A tyrosine in a surface loop of the type-2 restriction enzyme PaeR7I marks the site studied here, where a 63-residue minibinder rests its two helices. All structures and outcomes below are computed, with predicted complexes judged at their interface, and none is measured.

Target: MNGFCRLISELLRANGFTDEHIHIEQKLELPGYFRPTKRWDMVVVFEGRLVAALEFKSMAGSFGNNFNNRAEEAIGTGADMRLALKKGAMGKGAKPWIGWLMLLEDSVESTRTASVKEPHFPVMRDFQQQSIAGRFAVLFRKLVEERYFDSTALLMCTRTAGQTGLYTEPHQDLAMKPFLTSLANHLQQFRRY

Starting binder: MKKELSLDEVAEIMLDILLPFIKRQIKRSSGSKSKKEKEKKKKKIMKKLKKAFLEFLRNFFNS

What happens with L5P+F21K, in the binder's opening loop and first helix? Prediction: the mutant ranks worse, with no reliable pose. L5 hydrogen-bonds backbone to backbone with target Y167, and F21 lies against target A14, N15 and Q188. Proline lacks a backbone NH and lysine replaces a ring with a charge, so either could be responsible.

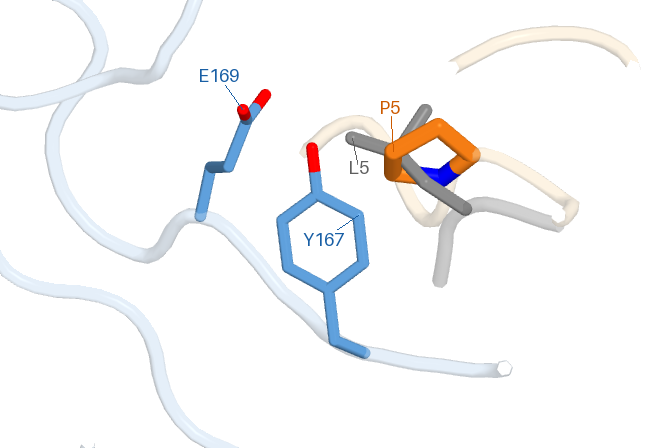
L5P beside target Y167 and E169, with the old side chain gray, the new one orange and target residues blue. The close-ups each come from a single predicted structure, whose polar contacts are dashed; the description keeps to bonds found in a majority of the models.

How does F21W+R28K+E55P fare? Prediction: it is expected to hurt, and its placement is uncertain. Tryptophan enlarges the ring beside target A14, while R28 had no lasting contact. Proline removes E55's salt bridge to target R6 and may distort the second helix.

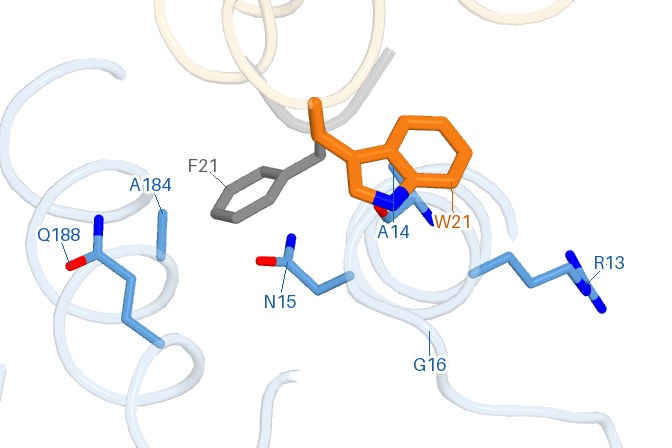
F21W near target A14, N15 and Q188.

What about L5V+L57Y? Prediction: the modelled interaction gets weaker, and no trustworthy pose emerges. In the second helix, L57 fits among target L103, G162, G165 and Y167, where tyrosine may be too bulky. Valine also shortens the side chain beside target Y167 and E169.

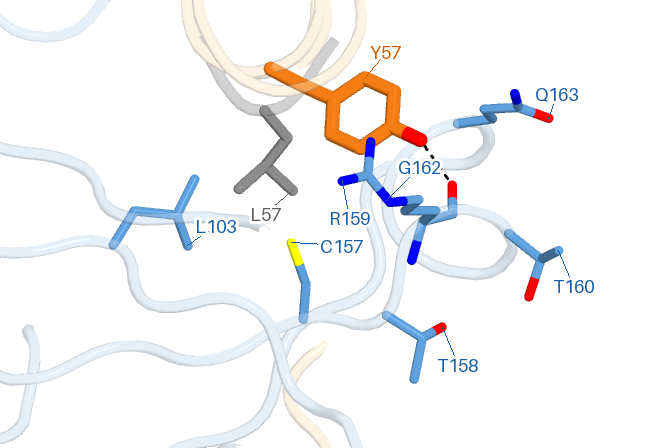
L57Y near target L103, C157 and G162.

What does M14D do in the first helix? Prediction: it is deleterious, leaving the pose in doubt. M14 touches target L7 and L180, and a short, charged aspartate probably cannot replace methionine against these oily side chains.

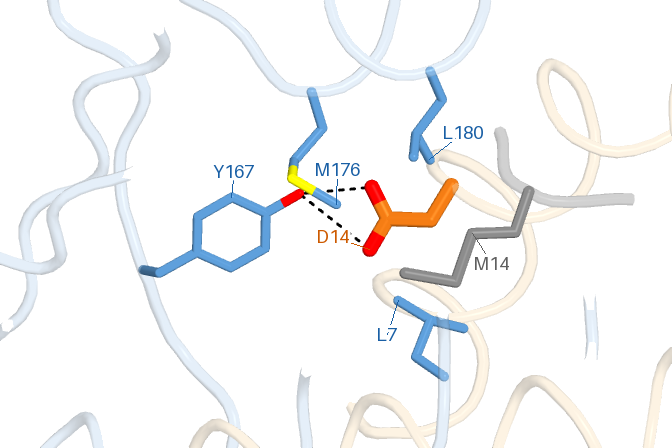
M14D among target L7, Y167, M176 and L180.

And A52Y, in the second helix? Prediction: the mutant ranks better and becomes the best design so far. Alanine touched target R6 and L7, and tyrosine also reaches G3 and E10, plausibly covering more of that helix. Binder K48 gains a salt bridge to target E10 as well.

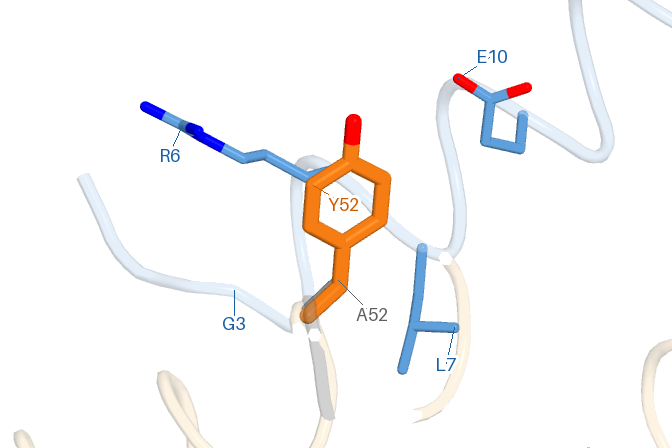
A52Y against target G3, R6, L7 and E10.

With Y52 in place, what follows from F53N+L54V? Prediction: binding is modelled as far worse, without a dependable pose. F53 sat among target L7, L155, Y167 and M176, a hydrophobic patch that polar asparagine probably suits poorly. Valine, replacing the leucine beside target T164, may also weaken the helix.

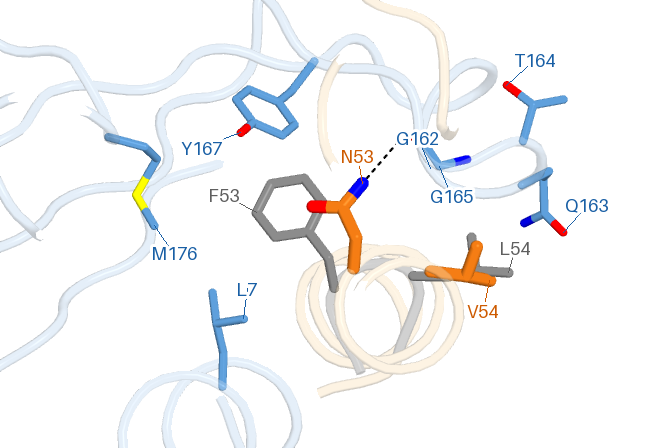
F53N and L54V near target L7, T164, Y167 and M176.

How does L7A+Q25S change the first helix? Prediction: the pair is expected to help, and both mutations are carried forward. Binder A7 keeps the backbone hydrogen bond to target G165 but gives up leucine's packing there. Binder V10 and I13 now reach target M176, and I13 reaches L180, perhaps because the helix settles closer. Position 25 has no stable contact either way.

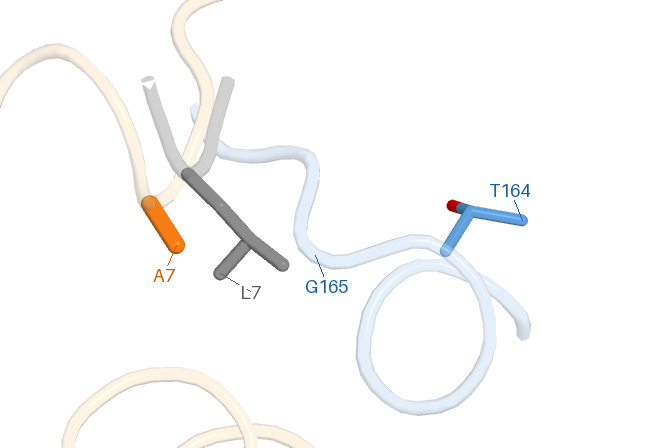
L7A beside target T164 and G165.

What comes of A7L+I26V+F56M? Prediction: the modelled interaction gets much weaker. Leucine at binder position 7 loses the hydrogen bond to target G165, and the recent contacts of binder V10 and I13 disappear. Methionine at 56 keeps target G3 and F4 but loses L101 and L103. Position 26 stays clear of the target.

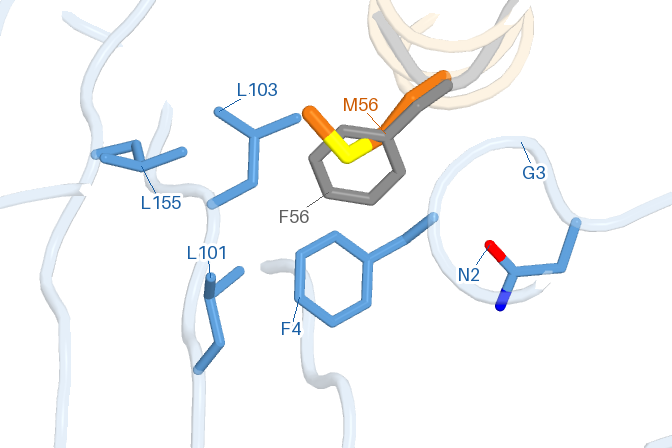
F56M near target G3, F4, L101 and L103.

And A7L+L54I+R58K? Prediction: this ranks far worse, with no convincing pose. Binder L54 only grazed the target's G162 to G165 stretch, and R58 lay against Q163. Both mutants that restore leucine at 7 fall sharply, which suggests alanine suits that spot, though neither tests it alone.

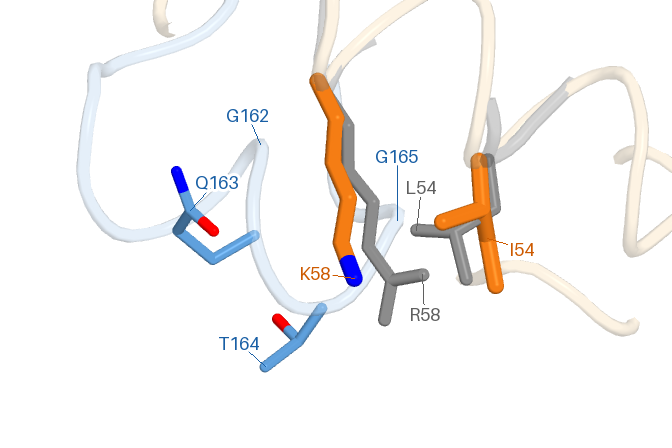
R58K and L54I beside target G162, Q163, T164 and G165.

What does E4L+L49Q+F60L do? Prediction: it is neutral, so the best design so far stands. Binder position 4 still touches target L166, while glutamine at 49 only brushes E10. Leucine at 60 keeps target S58, M59, A60 and L103 but loses L104, E105 and C157, so the full reach of the ring seems dispensable here.

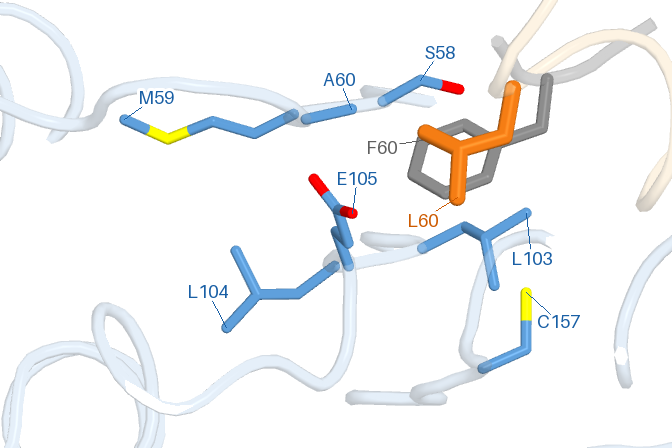
F60L near target S58, L103, E105 and C157.

What about M1S, at the binder's tip? Prediction: the rank hardly changes. Methionine had no lasting contact and serine merely skims target E169 and P170, so this end probably contributes little.

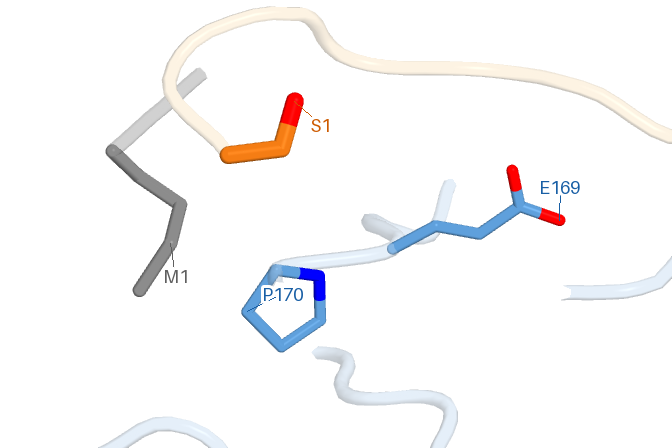
M1S near target E169 and P170, with the old binder laid onto the new pose.

How does Y52D+F61Y fare in the second helix? Prediction: it is strongly deleterious. Aspartate forms a salt bridge with target R6 but loses E10 and the broad surface of a ring. Tyrosine at 61 hydrogen-bonds to the backbone of target C157, T158 and R159. Given the earlier gain from A52Y, losing that ring is a plausible cause, which the new polar bonds do not offset.

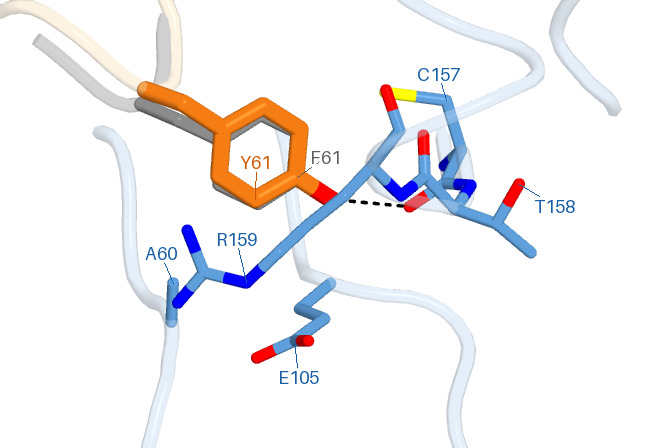
F61Y near target E105, C157, T158 and R159.

What happens with M14L+E55Q? Prediction: the mutant is expected to bind worse. Leucine touches the same target L7, L11 and L180 as methionine did. Glutamine trades the salt bridge to target R6 for a hydrogen bond and leaves G3. The lost charge may matter, but so may leucine's branched shape.

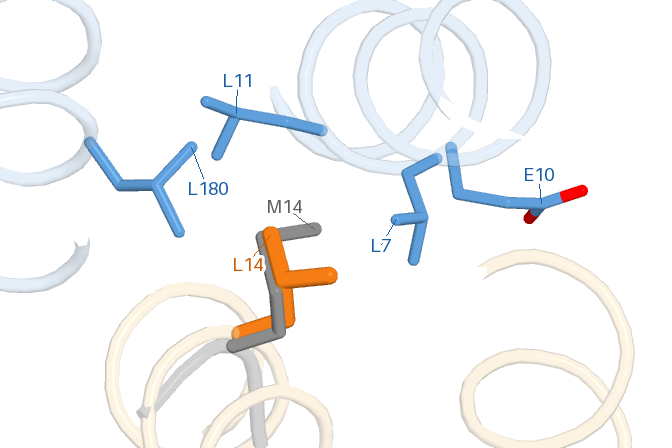
M14L among target L7, E10, L11 and L180.

And F56A+R58L+S63E, toward the binder's C-terminus? Prediction: the modelled interaction stays about the same. Alanine at 56 loses target L101 and L103, leucine at 58 still touches Q163, and glutamate at 63 hydrogen-bonds to S58. Either the ring at 56 is dispensable or the other mutations compensate.

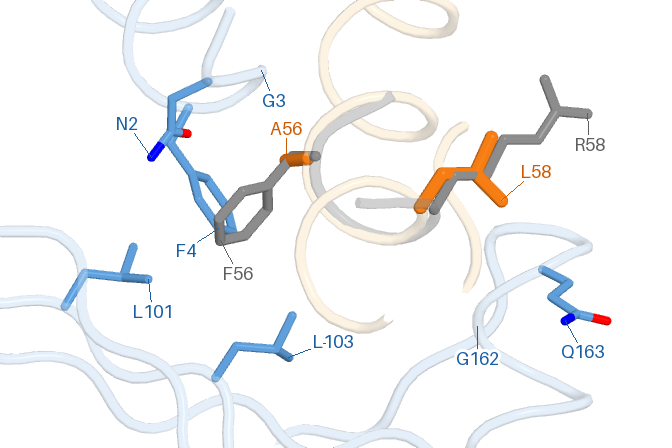
F56A and R58L near target F4, L101, L103 and Q163.

What does L5K+S30F+F61A bring? Prediction: it is beneficial and becomes the best design so far. Lysine keeps the backbone bond to target Y167 and adds a salt bridge to E169, complementing that acidic side chain. Alanine at 61 gives up target A60, E105, C157 and T158, and sits against R159, G162 and Q163. Binder F30 makes no stable contact. The credit cannot be divided among the three.

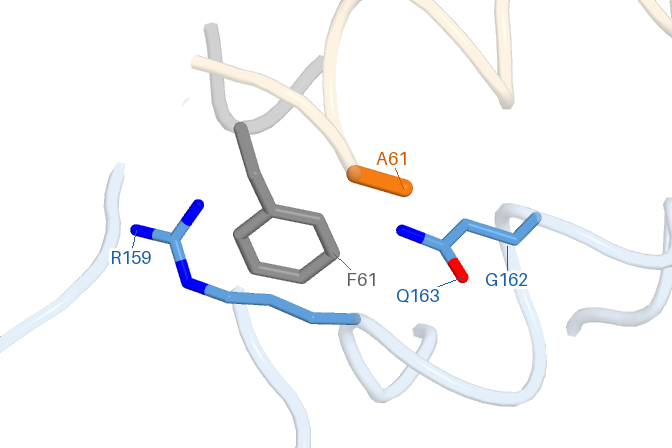
F61A near target R159, G162 and Q163, with the old binder laid onto the new pose.

What about E4K, in the opening loop? Prediction: it is neutral. Glutamate rested on target L166, whereas lysine only grazes A161, Y167 and T168. With leucine also tolerated earlier, this position seems permissive.

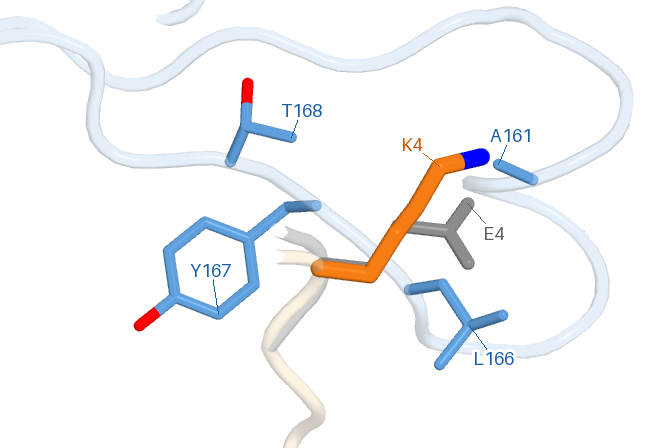
E4K near target A161, L166, Y167 and T168.

How does I26V+F56M+S63G fare? Prediction: it ranks worse. Methionine keeps target F4 and the target's own F56 but loses G3, L101 and L103. Glycine at 63 loses a backbone hydrogen bond to target R159, and position 26 remains out of contact. Because alanine at 56 was tolerated, the missing ring alone does not explain the drop.

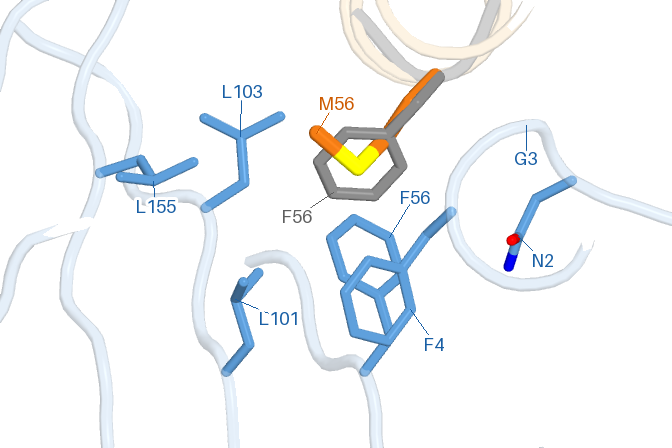
Binder F56M near target F4, F56, L101 and L103.

The best design overall carries L5K+L7A+Q25S+S30F+A52Y+F61A. It ranks far better than the start, and its interface is predicted with confidence.

Final binder: MKKEKSADEVAEIMLDILLPFIKRSIKRSFGSKSKKEKEKKKKKIMKKLKKYFLEFLRNFANS

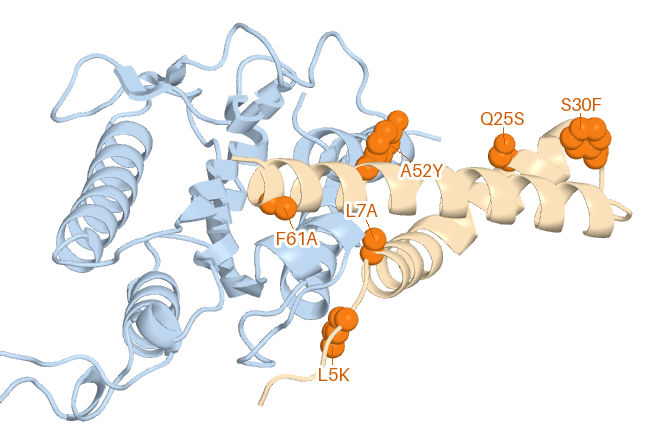
The final complex, with the target pale blue, the binder pale orange and side chains that differ from the start as orange spheres.

Against this target, the predictions favor a hydrophobic centre: binder M14 against target L7, L11 and L180, with F53 and L57 around target Y167. They favor tyrosine at binder position 52, the only gain traced to a single mutation, spread across the target helix from G3 to E10. Along the target loop they favor backbone hydrogen bonds from binder positions 5 and 7 to Y167 and G165. Lysine at 5, facing target E169, and alanine at 7 and 61 also rank well, though each arrived with other mutations. Binder positions 1 and 4 appear forgiving.

The clearest thing to avoid is aspartate at binder position 14. Evidence from combined mutations also argues against proline at 5 or 55, leucine at 7, small polar side chains at 52 or 53, tyrosine at 57, methionine at 56, and giving up F21 or the acid at 55.